# A Helical Minibinder on Arthrobacter Monooxygenase: Reading the Interface Side Chain by Side Chain

## The target and its site

The target is a monooxygenase from Arthrobacter, possibly one domain of a longer protein. Monooxygenases are enzymes that insert one atom of molecular oxygen into a substrate.

Target sequence: MLNLVIFDFPFEGPFGAEMATAFAPLAAEIDKQPGLIWKVWTEKPGEKAAGGVYLFADAAAADDFIELHSARLESLGVKGVAINQHEVNEPLTAITNASLSRD

The binder is an 85-residue helical minibinder, and its starting version is the first parent sequence.

Starting binder sequence: NNYNSEEEKKQVEKLRKILKELIERYKKEGKDEKYIKSLEFILEKLEKGEKKISAIFLFMVLKVSAPDEKMLKEAKEIYEFFKNN

In silico complex, binder last:
């Protein structure tokens, strides 16, 4: 069953194009994460927050990533990480035209 | 603790050396340009005096792409120095 994961955390920057340049190597590594279908990178520059919305093929893949990525963020000094994990209503999501498969 | 200005200078020199060496190496190896651009951005931050954030970002890049264990270990030690100081 598809699992959606939301990370949200305080983040001092950079944002936008600078964030994209600095974090492109991490994005390339995340793209290789087992079971990842896609990630939307999110940010709130005015509120000094960043995060991501991830779609995983199943709960096990989501759980593995949550453990790995939480440890990664902790090692980089990020505090106050909020994580939400939900199952996906696939029939309704298909009507609203979201991609639920890789490629 | 801000008690080792000379030690800080040593760590900045190590950081600069790793960044320049890695950029040159990745260019010669034809590594994906996104890694090179990230490292060049980090070097630019370092040259503007942003020591701590440069150490954090280099460590992050090397965690996902390190060419050898020695370089990753050195980057981690530099990161830990600035994280604790």
């Amino acid at each position: 069953m598809l699992n959606l994961v939301i990370f949200d955390f305080p983040f001092e920057g950079p944002f936008g194009a600078e964030m994209a340049t600095a974090f492109a190597p991490l994005a390339a590594e995340i793209d290789k994460q087992p079971g990842l279908i896609w990630k939307v990178w999110t940010e709130k520059p005015g509120e000094k927050a960043a995060g991501g919305v991830y779609l995983f093929a199943d709960a096990a893949a989501a759980d593995d990533f949550i453990e790995l990525h939480s440890a990664r963020l902790e090692s980089l000094g990020v505090k106050g990480v909020a994580i939400n994990q939900h199952e996906v209503n696939e029939p309704l999501t298909a009507i609203t035209n979201a991609s639920l498969s890789r490629d | 603790n801000n008690y080792n200005s000379e030690e800080e200078k040593k760590q900045v020199e190590k950081l600069r050396k790793i960044l320049k060496e890695l950029i040159e190496r990745y260019k010669k190896e034809g590594k994906d340009e996104k890694y090179i651009k990230s490292l060049e951005f980090i070097l630019e931050k370092l040259e503007k005096g942003e020591k701590k954030i440069s150490a954090i970002f280099l460590f992050m890049v090397l965690k996902v792409s390190a060419p050898d264990e020695k370089m990753l270990k050195e980057a981690k030690e530099i990161y830990e120095f600035f994280k604790n100081n």

The site combines helical residues of the target (Glu18, Thr21 to Leu26, Ala28, Glu29, Arg72, Ser75 and Leu76) with loop residues (Phe11, Gly13, Pro14 and Gly77). Much of it is nonpolar, with charges at Glu18, Glu29 and Arg72.

Every statement about binding here comes from computed structures, not from experiments. Each variant is compared with the parent sequence, and it becomes the new parent only if it is predicted to bind better.

## Helices 2 and 3 on the target's helices

Problem: Lys45Ala and Leu62Ala are made together. On binder helix 2, Lys45 lightly contacts the target's Glu18; on helix 3, Leu62 has no steady contact with the target. How does the pair fare?

Solution: The pair is predicted to be very harmful, and the parent sequence stays. No reliable pose emerges, so there are no new contacts to read. Losing a positive charge near Glu18 may contribute, but the two substitutions cannot be separated.

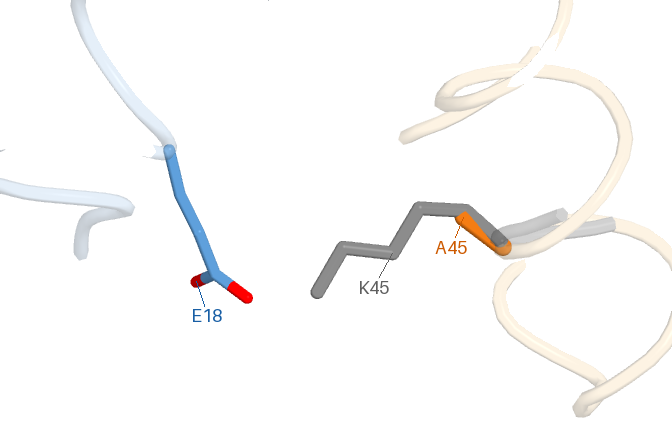
Close-up of Lys45Ala laid onto the earlier design's pose, with the old side chain gray, the new one orange and the target's Glu18 blue. Here and below, any dashes link polar atoms that lie close in one sampled model; the text goes by what most predictions agree on, which may be fewer bonds.

Problem: Phe57Glu and Val64Ile both fall on helix 3. Phe57 lies against the target's Pro14, Ala22 and Phe23, while Val64 meets Pro25 and Glu29. What does this variant do?

Solution: It is predicted to impair binding, so the parent is unchanged. The model does not settle on a dependable pose. A likely factor is the charge that glutamate brings to a nonpolar pocket, though the isoleucine may also play a part.

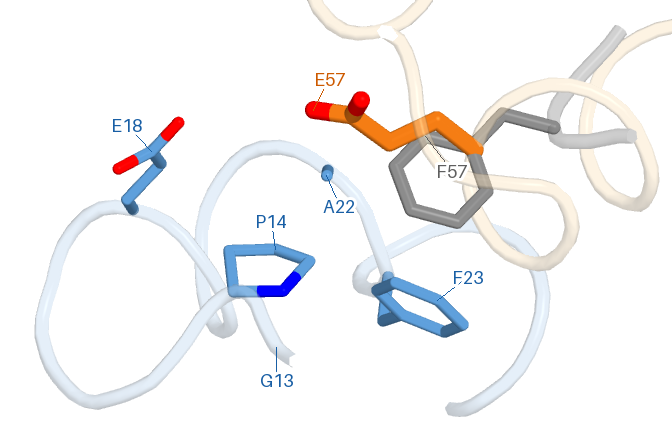
Close-up of Phe57Glu with the target's Gly13, Pro14, Glu18, Ala22 and Phe23.

Problem: Lys34Glu on helix 2 is paired with Lys63Val on helix 3. Lys34 rests on the target's Ala24, and Lys63 makes only slight contact with Ser75. Is the exchange tolerated?

Solution: Predicted affinity is much lower, and the parent sequence is kept. Without a trustworthy pose, the contacts cannot say why. Both substitutions remove a positive charge, which may matter, but neither can be blamed alone.

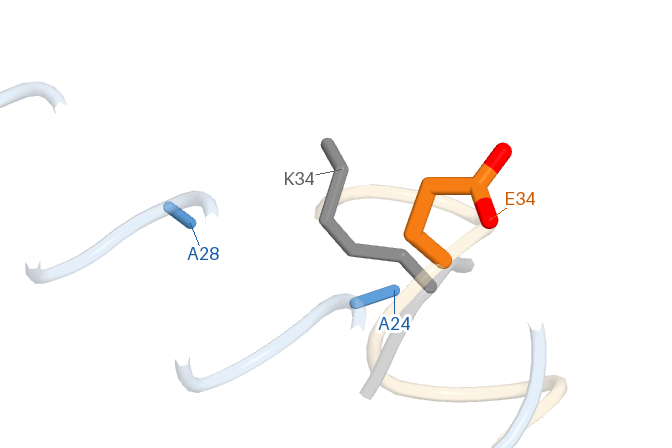
Close-up of Lys34Glu with the target's Ala24 and Ala28.

Problem: Phe41Val is a single substitution on helix 2. Phe41 contacts the target's Glu18, Thr21 and Ala22. Can a smaller nonpolar side chain take over?

Solution: Not according to the model: the variant is predicted to be very harmful, and phenylalanine remains. No clear pose is found. Valine is probably too small to cover the surface that the aromatic ring covers.

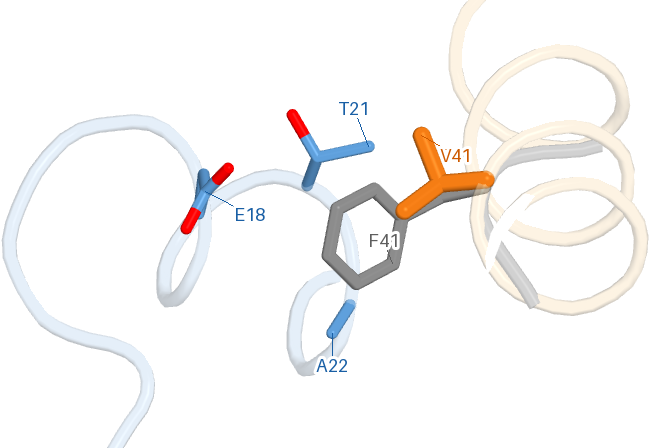
Close-up of Phe41Val laid onto the earlier design's pose, with the target's Glu18, Thr21 and Ala22.

Problem: Val64Tyr on helix 3 is combined with Tyr79Val on helix 4. Val64 touches the target's Pro25 and Glu29. The side chain of Tyr79 hydrogen-bonds to the backbone of Ser75 and also lies against that residue. What is the result?

Solution: This variant is predicted to impair binding, so the parent stands. Its pose is too uncertain to interpret. One side chain grows while the other shrinks and loses its hydroxyl, and the result does not show which change matters.

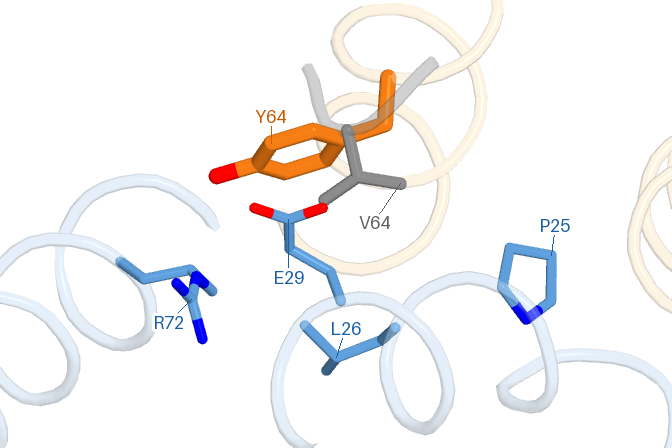
Close-up of Val64Tyr laid onto the earlier design's pose, with the target's Pro25, Leu26, Glu29 and Arg72.

## The Ala22 and Pro25 patch

Problem: Tyr35Leu alters helix 2 where Tyr35 sits against the target's Pro25. Is a nonpolar side chain without a ring enough?

Solution: Predicted affinity drops sharply, and Tyr35 is retained. Again the model gives no firm pose. Leucine lacks both the aromatic ring and the hydroxyl of tyrosine, and the loss of one or both probably matters.

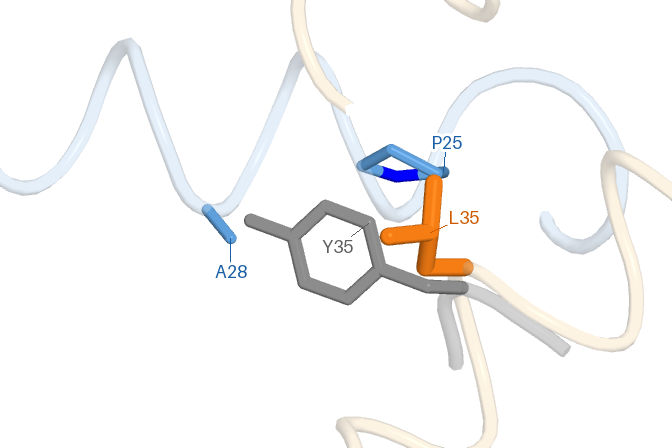
Close-up of Tyr35Leu laid onto the earlier design's pose, with the target's Pro25 and Ala28.

Problem: Ser38Met, also on helix 2, replaces a small polar residue with a long nonpolar one. The side chain of Ser38 hydrogen-bonds to the backbone of the target's Ala22, and the residue touches both Ala22 and Pro25. Does added bulk help?

Solution: The substitution is predicted to be very harmful, leaving the parent sequence as it was. No confident arrangement is available to show where methionine goes. Its size is the likeliest difficulty at a position in close contact with the target.

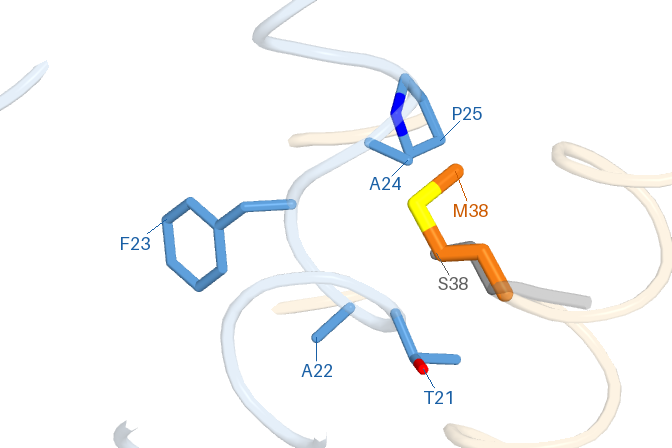
Close-up of Ser38Met laid onto the earlier design's pose, with the target's Thr21, Ala22, Phe23, Ala24 and Pro25.

Problem: Tyr35Trp and Phe41Ile are introduced together on helix 2. Tyr35 contacts the target's Pro25; Phe41 contacts Glu18, Thr21 and Ala22. How does the double variant compare?

Solution: It is predicted to impair binding severely and is not carried forward. The pose is unresolved. Tryptophan is larger than tyrosine and isoleucine lacks a ring, so either substitution, or both, could be responsible.

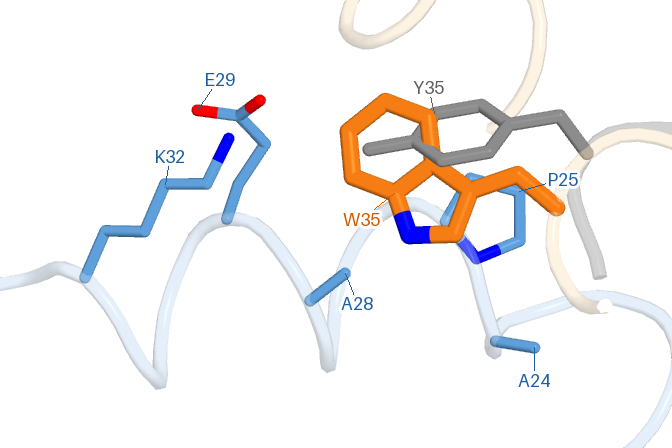
Close-up of Tyr35Trp with the target's Ala24, Pro25, Ala28, Glu29 and Lys32.

Problem: Phe41Asn puts a small polar side chain where Phe41 meets the target's Glu18, Thr21 and Ala22. What follows?

Solution: Predicted affinity is much lower, and the parent keeps its phenylalanine. No contacts can be read with confidence. Asparagine is both smaller and more polar, so it probably covers this surface poorly.

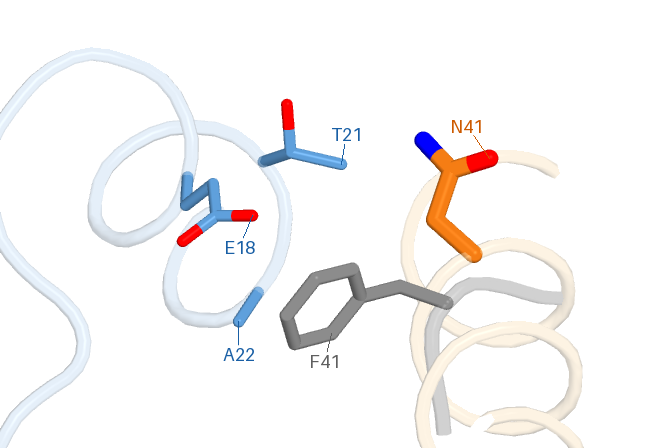
Close-up of Phe41Asn with the target's Glu18, Thr21 and Ala22.

## From Ala24 across to Leu76

Problem: Ser38Ala on helix 2 is paired with Ile56Met on helix 3. Ser38 hydrogen-bonds through its side chain to the backbone of the target's Ala22 and touches Ala22 and Pro25. Ile56 has a marginal contact with Leu76. What does the pair do?

Solution: This variant is predicted to improve binding and becomes the new parent sequence. Ala38 gives up the hydrogen bond but still touches Ala22 and Pro25, and Met56 keeps a marginal contact with Leu76. A small nonpolar residue may suit the patch at position 38, although the pair does not isolate that effect.

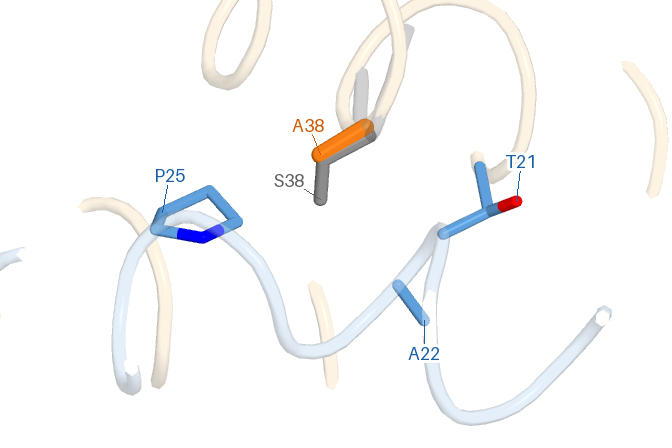
Close-up of Ser38Ala with the target's Thr21, Ala22 and Pro25.

Problem: Lys34Ile on helix 2 accompanies Lys83Leu on helix 4. Lys34 lies on the target's Ala24, and Lys83 makes slight contact with Ser75. Does trading two charges for nonpolar side chains matter?

Solution: Together the substitutions are predicted to be helpful, and the parent sequence now includes both. Ile34 still rests on Ala24, while Leu83 has no steady contact with the target. The nonpolar match at Ala24 is a plausible reason, but the credit belongs to the pair.

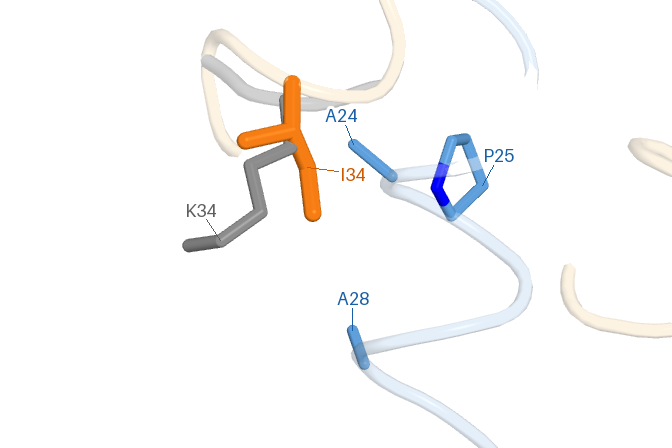
Close-up of Lys34Ile with the target's Ala24, Pro25 and Ala28.

Problem: Phe41Val is tested again, now in the updated parent. Phe41 still contacts the target's Glu18, Thr21 and Ala22. Does the new background change the answer?

Solution: The variant is predicted to be harmful, so Phe41 stays. This time a pose can be read: Val41 touches only Thr21. The smaller side chain apparently gives up the contacts with Glu18 and Ala22.

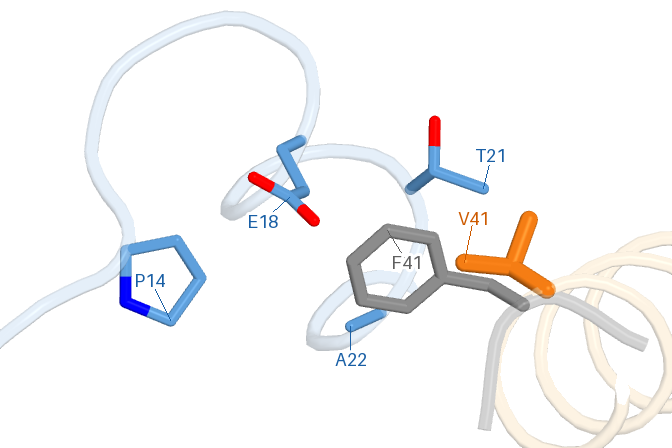
Close-up of Phe41Val with the target's Pro14, Glu18, Thr21 and Ala22.

Problem: Tyr79Leu is a lone substitution on helix 4. In the current parent, the side chain of Tyr79 hydrogen-bonds to the backbone of the target's Leu76 and lies against that residue. Can leucine replace it?

Solution: Predicted affinity is higher, and Leu79 enters the parent sequence. The hydrogen bond disappears, yet contact with Leu76 remains, and the binder's Leu83 now touches Gly77. Pairing one nonpolar side chain with another probably makes up for the lost polar contact.

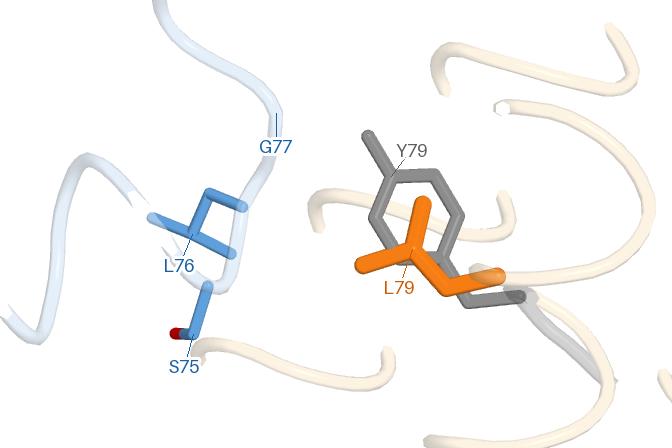
Close-up of Tyr79Leu with the target's Ser75, Leu76 and Gly77.

Problem: Tyr35Met on helix 2 is joined by Leu79Lys on helix 4. Tyr35 sits on the target's Pro25, and Leu79 on Leu76. What happens?

Solution: The pair is predicted to be very harmful and is dropped. Met35 still contacts Pro25. Lys79 loses Leu76, though its side chain hydrogen-bonds to the backbone of Ser75. Elsewhere, Ile34 gains contact with Pro25 as Val61 loses it. Placing a charge where a nonpolar contact was may hurt, but the methionine could be equally at fault.

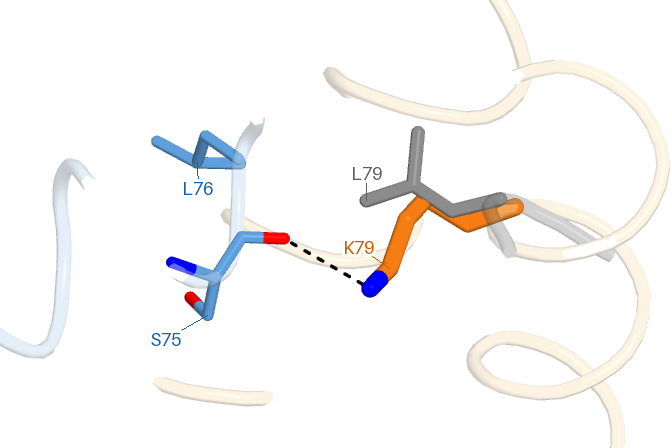
Close-up of Leu79Lys with the target's Ser75 and Leu76.

## Around Pro25, Glu29 and Phe23

Problem: Tyr35Phe on helix 2 and Val64Tyr on helix 3 are combined. Tyr35 contacts the target's Pro25, while Val64 contacts Pro25 and Glu29. Does this pair improve the fit?

Solution: It is predicted to impair binding badly, and the parent is unchanged. Phe35 keeps Pro25. Tyr64 touches Leu26 and Glu29 and hydrogen-bonds to Arg72, but Phe59 loses Ser75 and Met60 loses Leu76. The larger side chain at position 64 may disturb its surroundings, though the effect of Tyr35Phe is not separated.

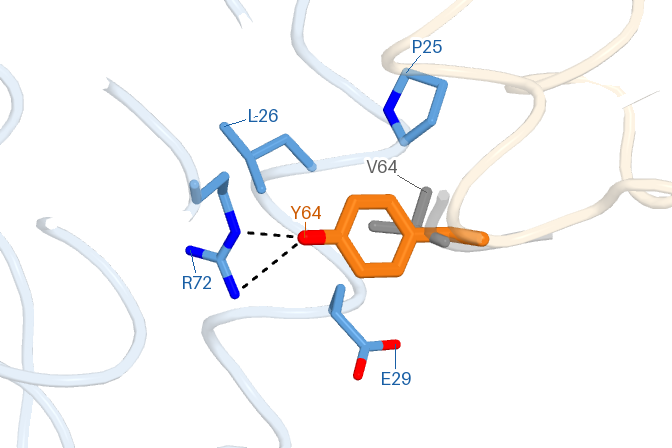
Close-up of Val64Tyr with the target's Pro25, Leu26, Glu29 and Arg72.

Problem: Ala38Thr on helix 2 is paired with Phe57Tyr on helix 3. Ala38 touches the target's Pro25; Phe57 touches Phe11, Pro14, Ala22 and Phe23. Do two added hydroxyls help?

Solution: Predicted affinity is far lower, so neither is adopted. The Thr38 side chain hydrogen-bonds to the backbone of Thr21, and the residue contacts Ala22 and Pro25. Tyr57 hydrogen-bonds to Glu18 but loses Phe11. In addition, Phe41 loses Pro14, Val61 loses Pro25, and the binder's Glu50 comes near Glu18, a likely repulsion. The new hydrogen bonds evidently do not compensate in the model.

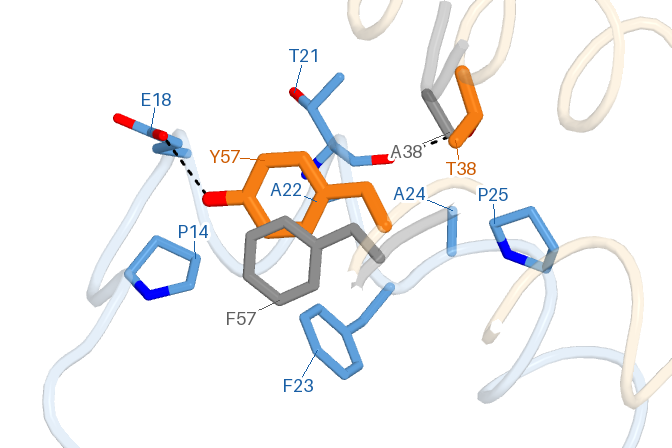
Close-up of Phe57Tyr and Ala38Thr with the target's Pro14, Glu18, Thr21, Ala22, Phe23, Ala24 and Pro25.

Problem: Tyr35Phe appears again, this time with Val64Glu. As before, Tyr35 meets the target's Pro25, and Val64 meets Pro25 and Glu29. How does an acidic residue at position 64 perform?

Solution: The variant is predicted to be very harmful, and the parent sequence holds. Phe35 remains on Pro25. Glu64 forms a salt bridge with Arg72 but sits close to Glu29, and Val61 loses Pro25. Repulsion between the two acids may offset the salt bridge, with Tyr35Phe a possible second cause.

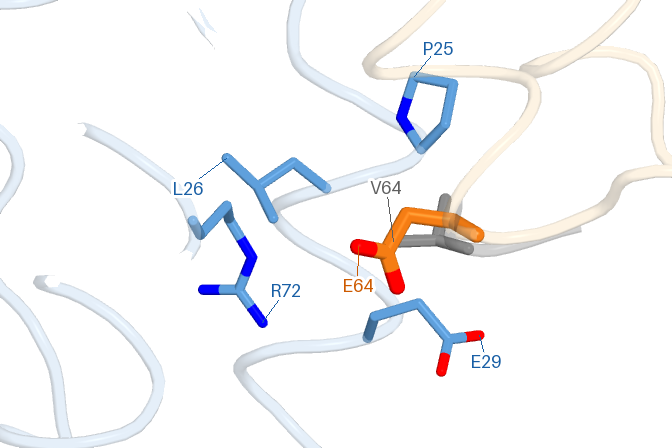
Close-up of Val64Glu with the target's Pro25, Leu26, Glu29 and Arg72.

## The Phe11 and Pro14 loops

Problem: Phe57Leu stands alone on helix 3. Phe57 contacts the target's Phe11, Pro14, Ala22 and Phe23. Is the aromatic ring needed here?

Solution: Apparently not: the substitution is predicted to improve binding, and Leu57 joins the parent. It keeps Pro14, Ala22 and Phe23 but loses Phe11, which Met56 now contacts. Ala38 gains Ala22, while Val61 loses Pro25. This mix of gains and losses does not clearly explain the improvement.

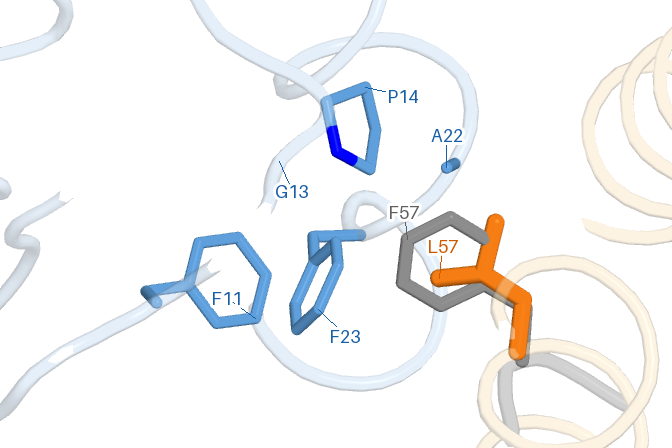
Close-up of Phe57Leu with the target's Phe11, Gly13, Pro14, Ala22 and Phe23.

Problem: Met56Leu, also on helix 3, exchanges one nonpolar side chain for another. Met56 contacts the target's Phe11 and Leu76. Are the two equivalent?

Solution: They are not in the model, where predicted affinity is lower and Met56 is kept. Leu56 still touches Leu76 but no longer reaches Phe11. The shorter side chain is a likely reason.

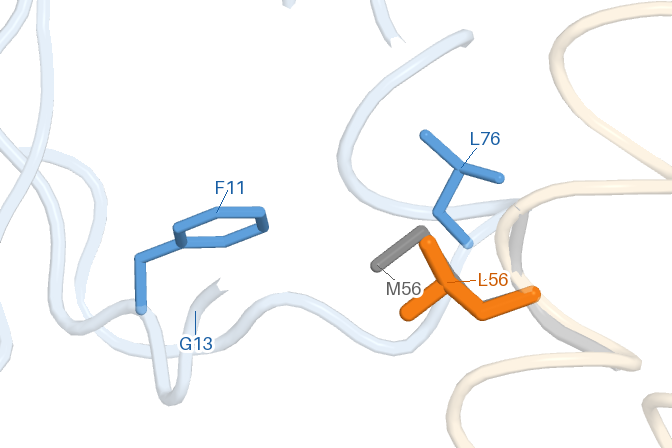
Close-up of Met56Leu with the target's Phe11, Gly13 and Leu76.

## The complete interface

The best design overall is the parent sequence left after this last comparison. It differs from the starting binder by Lys34Ile, Ser38Ala, Ile56Met, Phe57Leu, Tyr79Leu and Lys83Leu, and its predicted affinity is much higher.

Final binder sequence: NNYNSEEEKKQVEKLRKILKELIERYKKEGKDEIYIKALEFILEKLEKGEKKISAMLLFMVLKVSAPDEKMLKEAKEILEFFLNN

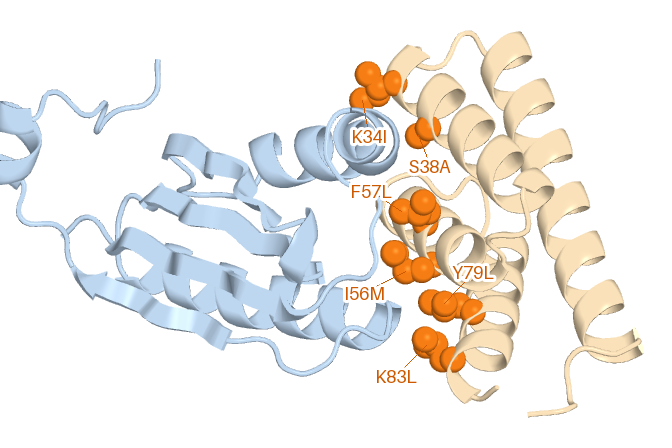
The whole final complex, with the target pale blue, the binder pale orange and the side chains that differ from the start shown as orange spheres.

## What this target wants from a binder

The predictions favor a mostly nonpolar surface with a few well-placed larger side chains. Phe41 is the clearest anchor, reaching the target's Pro14, Glu18, Thr21 and Ala22 in the final model. Valine and asparagine each fail there alone. Tyr35, on Pro25, also looks worth keeping: leucine fails alone, while tryptophan, methionine and phenylalanine fail only in combinations.

Leucine is favored at position 57, against Pro14, Ala22 and Phe23, and at position 79, against Leu76. Both gains come from single substitutions. Methionine at position 56 is preferred to leucine, probably for its reach to Phe11. Alanine at 38 and isoleucine at 34 suit Ala22, Ala24 and Pro25, but each arrives with a partner, so its own share is uncertain. The same doubt covers Leu83, beside Gly77.

Val64, between Pro25 and Glu29, is best left alone for now, since its replacements all fail in company with other changes. Lys45, which forms a salt bridge with Glu18 in the final model, also seems worth keeping, though its replacement is tested only alongside Leu62Ala.

What the predictions advise against is bulk at position 38, a small side chain at 41 and, more tentatively, charge at 57, 64 or 79. A new hydrogen bond or salt bridge is no guarantee of a better prediction here, because several variants gain one and still rank lower. Whether any of these designs binds in reality remains unknown.